# Side-chain replacements in a nanobody against a DUF4926 domain-containing protein

The starting design was a nanobody (VHH), modelled with all three of its binding loops against the strands and neighbouring loops of a DUF4926 domain-containing protein from the Telluria group.

Target sequence: MQVNDQVQLKKVAEGDEESLGRAGLVVKVVGRDDDPEQVCTVDLDETPTHHSGQVEVLTTDLTFLGR

Starting nanobody: QVQLQESGGGLVQAGGSLRLSCAASERISSFLRMGWFRQGPGKEREFAAAISLASGDTYYADSVKGRFTISRDNDKNTVYLQMNSLKPDDTAVYYCAARRYASIIYDLGENAYDYWGQGTQVTVSS

Residues are numbered sequentially along each chain, not by an antibody scheme. The binder's CDR3 ran alongside a target strand, with backbone hydrogen bonds from S103 to target E56 and from I105 to target Q54. CDR1 and CDR2 covered a nonpolar patch around target V39, while binder R27, R33 and R100 formed salt bridges with target E37, E56 and D61, respectively.

Every structure and binding change described here was computed, and none was confirmed by measurement. Each candidate was built on, and compared with, the best design up to that point, called the parent sequence.

## R100V

In CDR3, R100 paired with target D61 and lay against target L58, close to the like charge of target K11. With R100V in place, the binder was predicted to underperform the parent sequence badly. No reliable pose emerged. Valine is short and uncharged, so the loss probably reflected the missing reach and charge needed for the salt bridge.

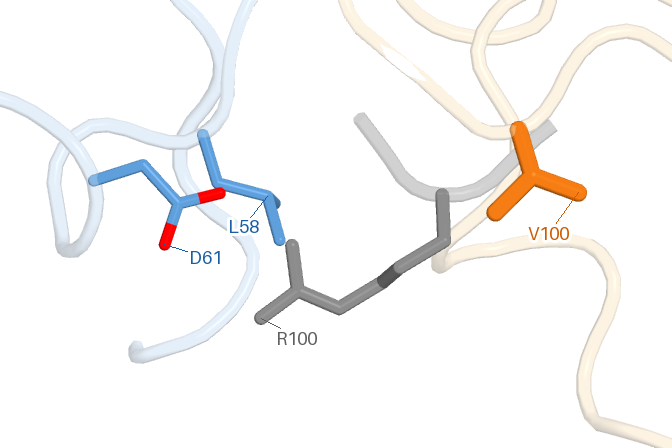
R100V beside target L58 and D61, with the old side chain in gray, the new one in orange and target residues in blue. Dashes in these pictures mark polar contacts in a single prediction; only those that persist from model to model count as bonds in the text.

## R27N

R27, in CDR1, formed a salt bridge with target E37. Introducing R27N was predicted to lower binding sharply. The candidate could not be placed on the target with confidence. Asparagine can donate hydrogen bonds, but it is neutral and much shorter than arginine, making it a doubtful partner for that glutamate.

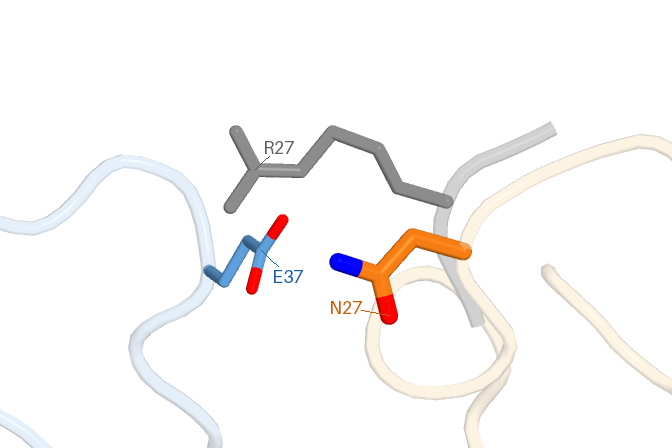
R27N with target E37.

## R100D

This replacement reversed the charge of the arginine that bridged to target D61. With R100D, the binder ranked far below the parent sequence in predicted binding. Its position on the target was uncertain. Aspartate might have complemented target K11, but would also have faced the acidic D61. Together with valine, it suggested that arginine's salt bridge outweighed any repulsion from the lysine.

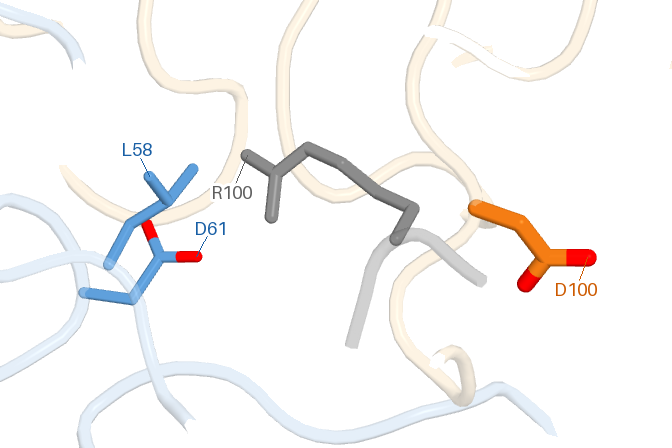
R100D near target L58 and D61.

## Y101R

The ring of Y101, in CDR3, rested on target loop residues V12 and A13. Relative to the parent sequence, Y101R was computed to disfavor complex formation strongly. No dependable binding geometry was found. A flexible, charged side chain was presumably a poor substitute for a broad ring on this small nonpolar surface.

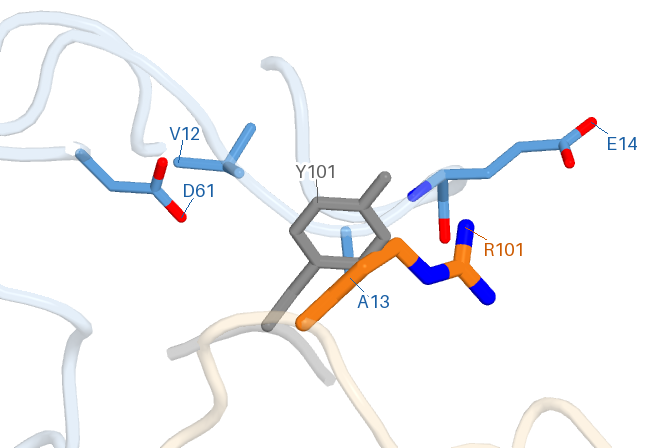
Y101R among target V12, A13, E14 and D61.

## A54S/Y101R

Here the same arginine came with a replacement of CDR2 residue A54, which touched target V30 and V39. With A54S/Y101R in place, the binder was expected to fall far short of the parent sequence.

The pose shifted. Binder S54 kept both valine contacts and hydrogen-bonded to target E56. R101 still touched target V12 and A13 and bridged to D61, but also approached the positive K11. The new polar contacts did not rescue the candidate, and because Y101R had fared so poorly alone, the serine's own effect remained unclear.

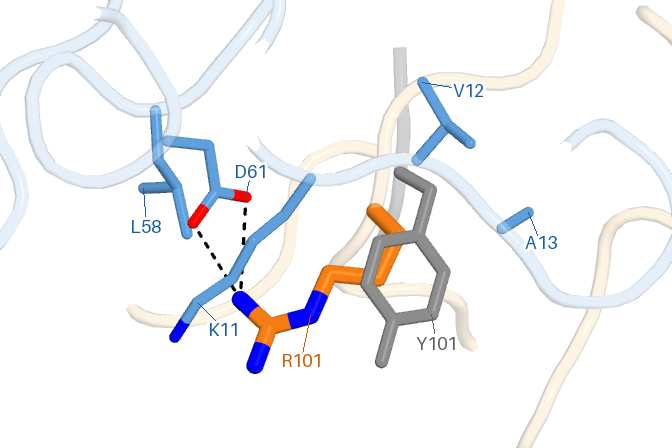
Y101R with target K11, V12, A13, L58 and D61.

## A102T

The methyl group of A102, in CDR3, sat against target V55 and V57. Introducing A102T was predicted to weaken binding greatly. The modelling settled on no convincing pose. Threonine adds a branch and a hydroxyl, which may have been hard to fit into a snug, nonpolar site next to the paired backbones.

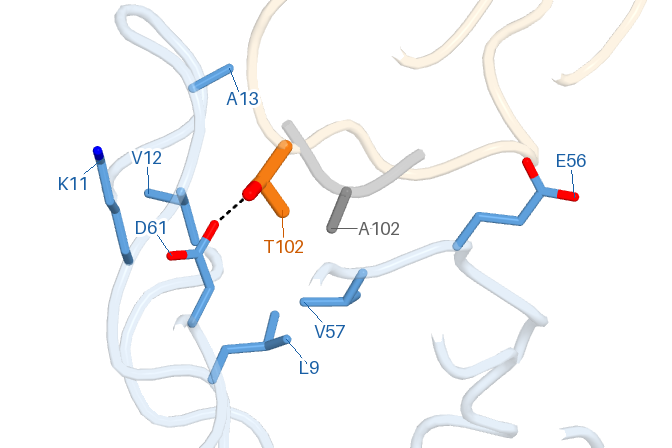
A102T and its surroundings, including target L9, V12, E56 and V57.

## S55D/S103A

S55, in CDR2, only grazed target K28, while S103 held target E56 through a backbone hydrogen bond. With S55D/S103A, the binder ranked above the parent sequence in predicted binding, and both replacements were carried forward.

Binder D55 formed a salt bridge with target K28, and A103 preserved the backbone bond, which needs no hydroxyl. The new charge pair was a plausible source of the gain, although neither replacement was tried alone.

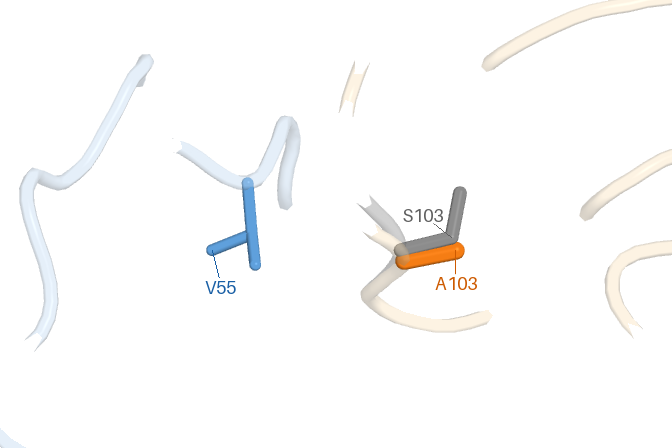
S103A next to target V55.

## A102L/I104V

In CDR3, A102 occupied its site by target V57, and I104 touched target G53 and V55. Relative to the parent sequence, A102L/I104V was predicted to disfavor the complex heavily. No trustworthy pose was obtained. Crowding by leucine would fit the earlier threonine result, but shortening I104 may also have cost packing.

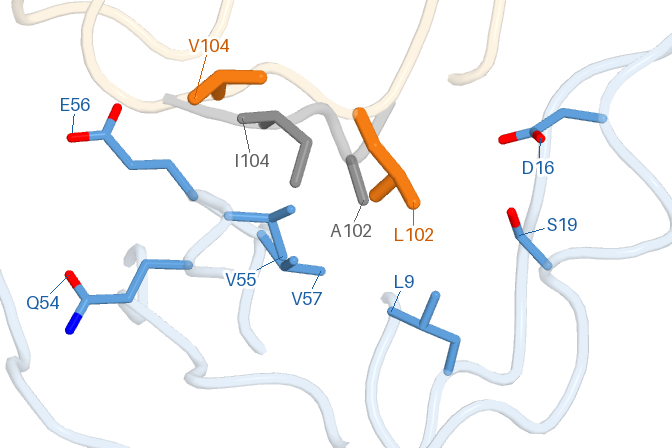
A102L/I104V with nearby target residues, including L9, Q54, V55 and V57.

## R33K

R33, in CDR1, made a salt bridge with target E56. With R33K in place, the binder was predicted to outperform the parent sequence, so this candidate became the new parent.

Lysine retained the bridge. Binder R99 now lay against target E56, while binder S52 lost its hydrogen bond to that residue. The slimmer lysine perhaps left more room for R99 without giving up positive charge.

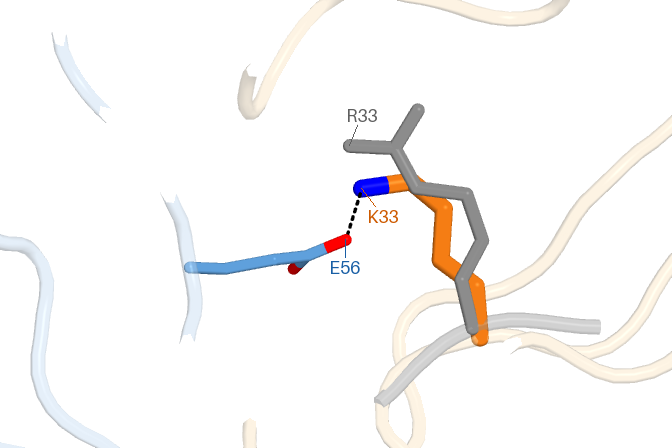
R33K facing target E56.

## L32E/I104D

L32, in CDR1, nestled against target V39, E56, V57 and L58, and I104 covered target G53. Introducing L32E/I104D was expected to reduce binding severely. The candidate had no well-defined place on the target. Both replacements put carboxylates where nonpolar side chains had packed, one near the acidic target E56, so either could have been costly.

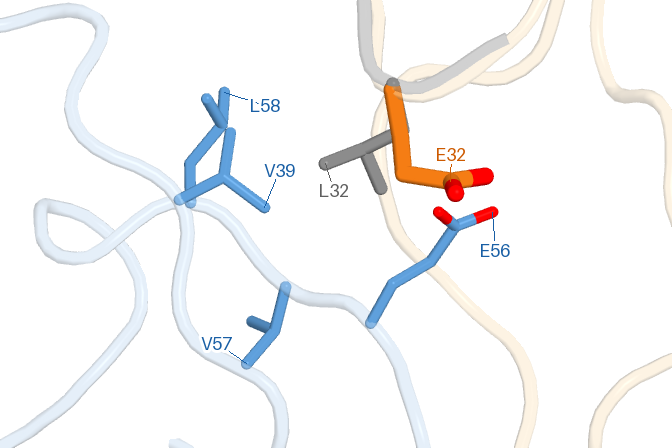
L32E, laid onto the earlier design's pose, with target V39, E56, V57 and L58.

## A103M

A103 contacted target E56 backbone to backbone. With A103M, the binder ranked well below the parent sequence, a large predicted loss. The backbone bond survived, but the pose moved, and both K33 and R99 of the binder lost their salt bridges to target E56. That disruption may have caused the loss, though the contacts did not show why methionine provoked it.

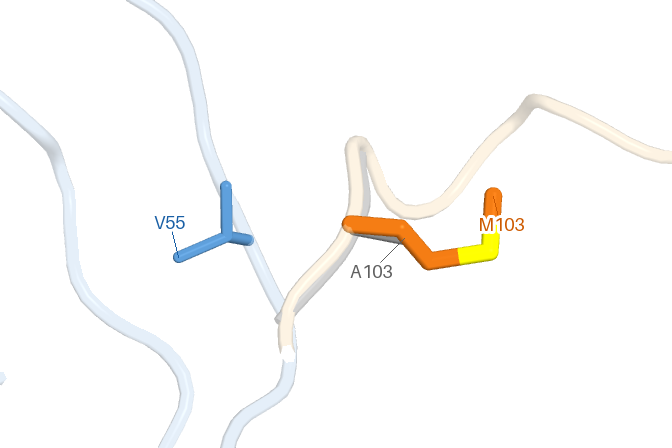
A103M beside target V55.

## L32T

This candidate changed only L32, the leucine spanning target V39, E56, V57 and L58. Relative to the parent sequence, L32T was computed to disfavor complex formation by a wide margin.

Threonine no longer reached target L58. Around target E56, binder S52 regained its hydrogen bond, but R99 lost its packing and the negative binder D55 drew close. A shorter, more polar side chain probably filled the nonpolar patch less well.

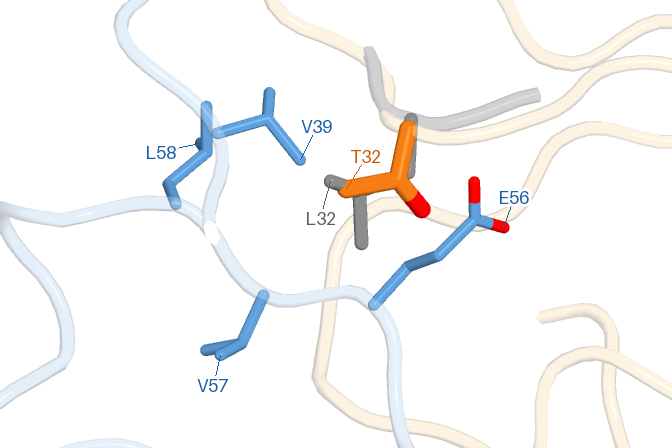
L32T against target V39, E56, V57 and L58.

## I104Y/Y113F

I104 rested on target G53, whereas Y113, later in CDR3, had no lasting contact with the target. With I104Y/Y113F in place, the binder was predicted to surpass the parent sequence, and both replacements were kept.

Y104 spread over target H51, G53 and V55 and hydrogen-bonded to target R22 and the backbone of H51. F113 made no steady contact. Tyrosine's broad ring and polar tip offered the likelier explanation, but an indirect contribution from F113 could not be excluded.

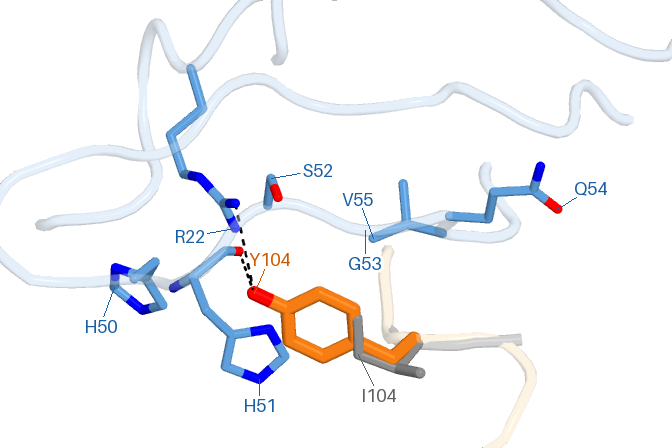
I104Y with target R22, H51, G53, V55 and neighbouring residues.

## R27H/Y101V

R27 supplied the bridge to target E37, and Y101 covered target V12 and A13. Introducing R27H/Y101V was predicted to lower binding. H27 only brushed target E37. V101 kept both nonpolar contacts, but the adjacent binder R100 lost its bridge to target D61. Losing two charge pairs was a likely cause, with each replacement's share unresolved.

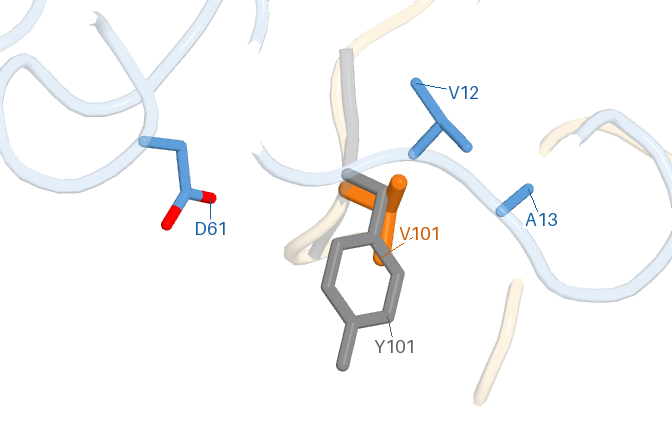
Y101V near target V12, A13 and D61.

## Y101R/Y104R

Y101 lay on target V12 and A13, while Y104 packed around target G53 and bonded to R22 and H51. With Y101R/Y104R, the binder ranked far beneath the parent sequence in modelled binding.

R104 hydrogen-bonded to the backbone of target H51 and S52, but lost the ring's packing and brought positive charge near target R22. R101 kept its position's contacts, yet binder R100 lost its bridge to target D61. Y101R had already been unfavorable alone, so any added cost of R104 was an inference.

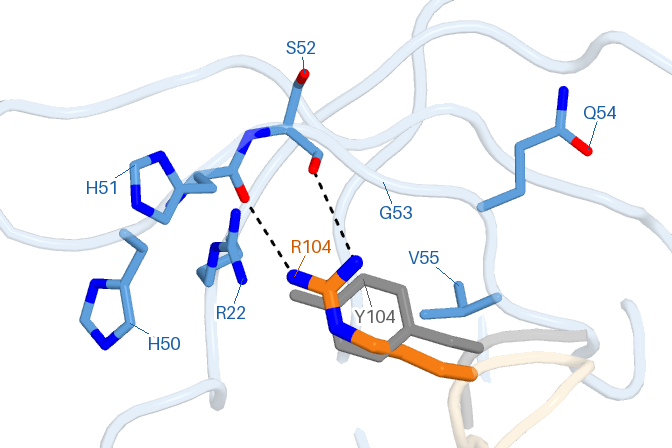
Y104R with the target's R22 and residues H50 through V55.

## L32V/Y106G

L32 filled the patch between target V39 and L58, and Y106, in CDR3, scarcely met target H51. Relative to the parent sequence, L32V/Y106G was expected to disfavor complex formation.

V32 touched only target E56 and V57, G106 had no stable contact, and binder K33 and R99 lost their bridges to target E56. As with threonine, a shorter side chain at position 32 seemed insufficient, although glycine may also have loosened CDR3.

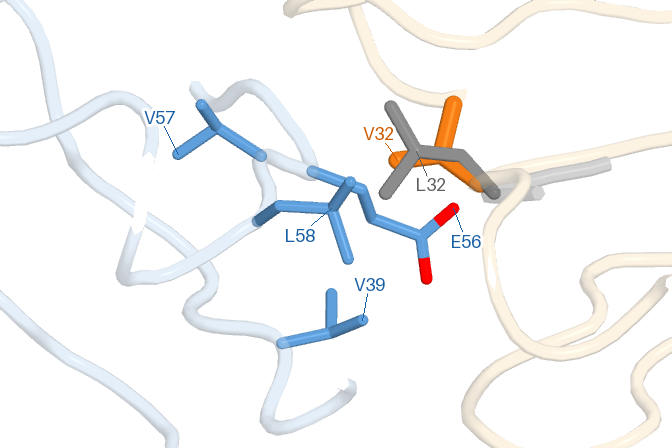
L32V with target V39, E56, V57 and L58.

## Y101Q/Y104N

Amides replaced the tyrosines that covered target V12 and A13 and the surface around target G53. With Y101Q/Y104N in place, the binder was predicted to trail the parent sequence by far.

Q101 touched only target A13, N104 made just a hydrogen bond to the backbone of target Q54, and the bridge from binder R100 to target D61 disappeared again. Hydrogen-bonding groups apparently could not stand in for the two rings.

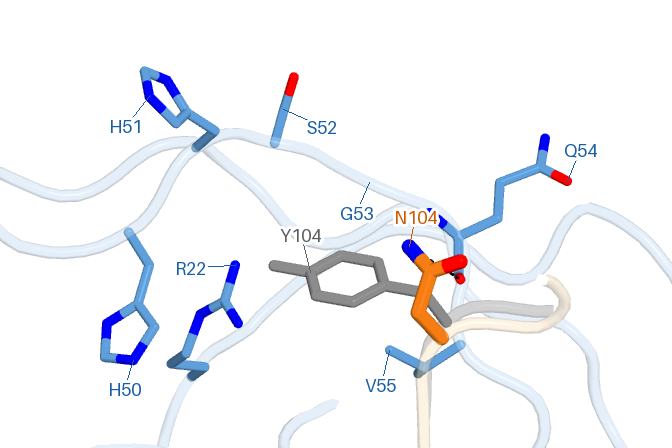
Y104N near target R22, H51, G53, Q54 and V55.

## R27Y/K33H

R27 and K33 paired with target E37 and E56, respectively. Introducing R27Y/K33H was computed to weaken binding. Y27 had no consistent target contact, H33 offered target E56 a hydrogen bond in place of the salt bridge, and binder L32, R99 and I105 each lost some packing. Two largely neutral rings probably suited these glutamates less well than positive charges had.

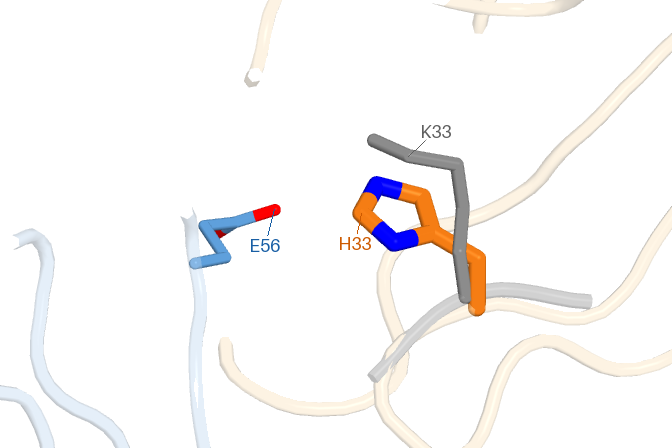
K33H beside target E56.

## A103H

A103 was again the site, with its backbone bonded to target E56. With A103H, the binder ranked alongside the parent sequence in predicted binding, and the parent was retained. The backbone bond persisted, with no other contact changes. Since histidine is also bulky, size alone could not explain the earlier methionine result.

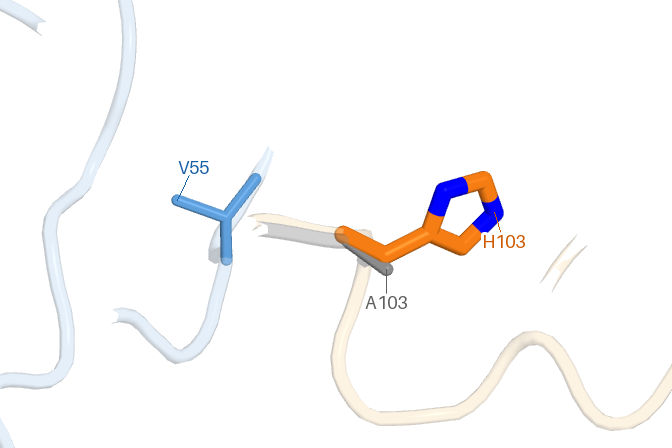
A103H next to target V55.

## The resulting design

The best design overall carried R33K, S55D, S103A, I104Y and Y113F. It was predicted to bind far better than the starting nanobody, with a confidently modelled interface.

Final sequence: QVQLQESGGGLVQAGGSLRLSCAASERISSFLKMGWFRQGPGKEREFAAAISLADGDTYYADSVKGRFTISRDNDKNTVYLQMNSLKPDDTAVYYCAARRYAAYIYDLGENAFDYWGQGTQVTVSS

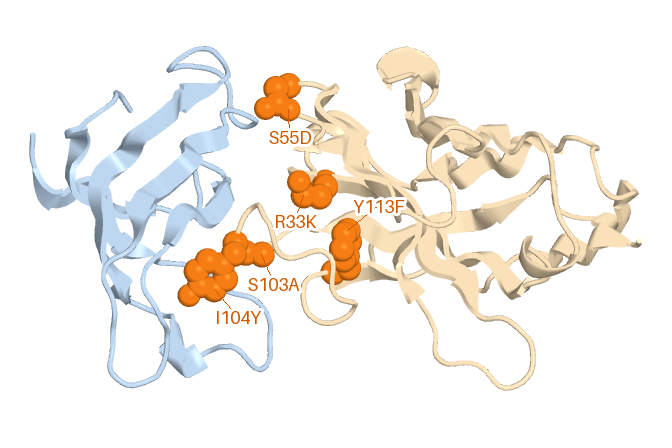
The final complex, with the target in pale blue, the binder in pale orange and side chains that differ from the start as orange spheres.

## What this target wants from a binder

The predictions favored a CDR3 paired with the target strand through the backbones of binder positions 103 and 105, surrounded by complementary charges. Binder R27 met target E37, K33 and R99 met E56, R100 met D61, and D55 met K28. Lysine was preferred to arginine at position 33, while the support for D55 came from a paired replacement.

For packing, the predictions favored leucine at binder position 32, a small alanine at 102, and tyrosines at 101 and 104, the latter also hydrogen-bonding to target R22 and H51. Position 103 accepted alanine or histidine, but not methionine.

The changes to avoid, by these computations, were removing the positive charge at 27 or 100, shortening L32, enlarging A102, and trading the two tyrosines for charged or smaller side chains, though several of these were seen only in combination.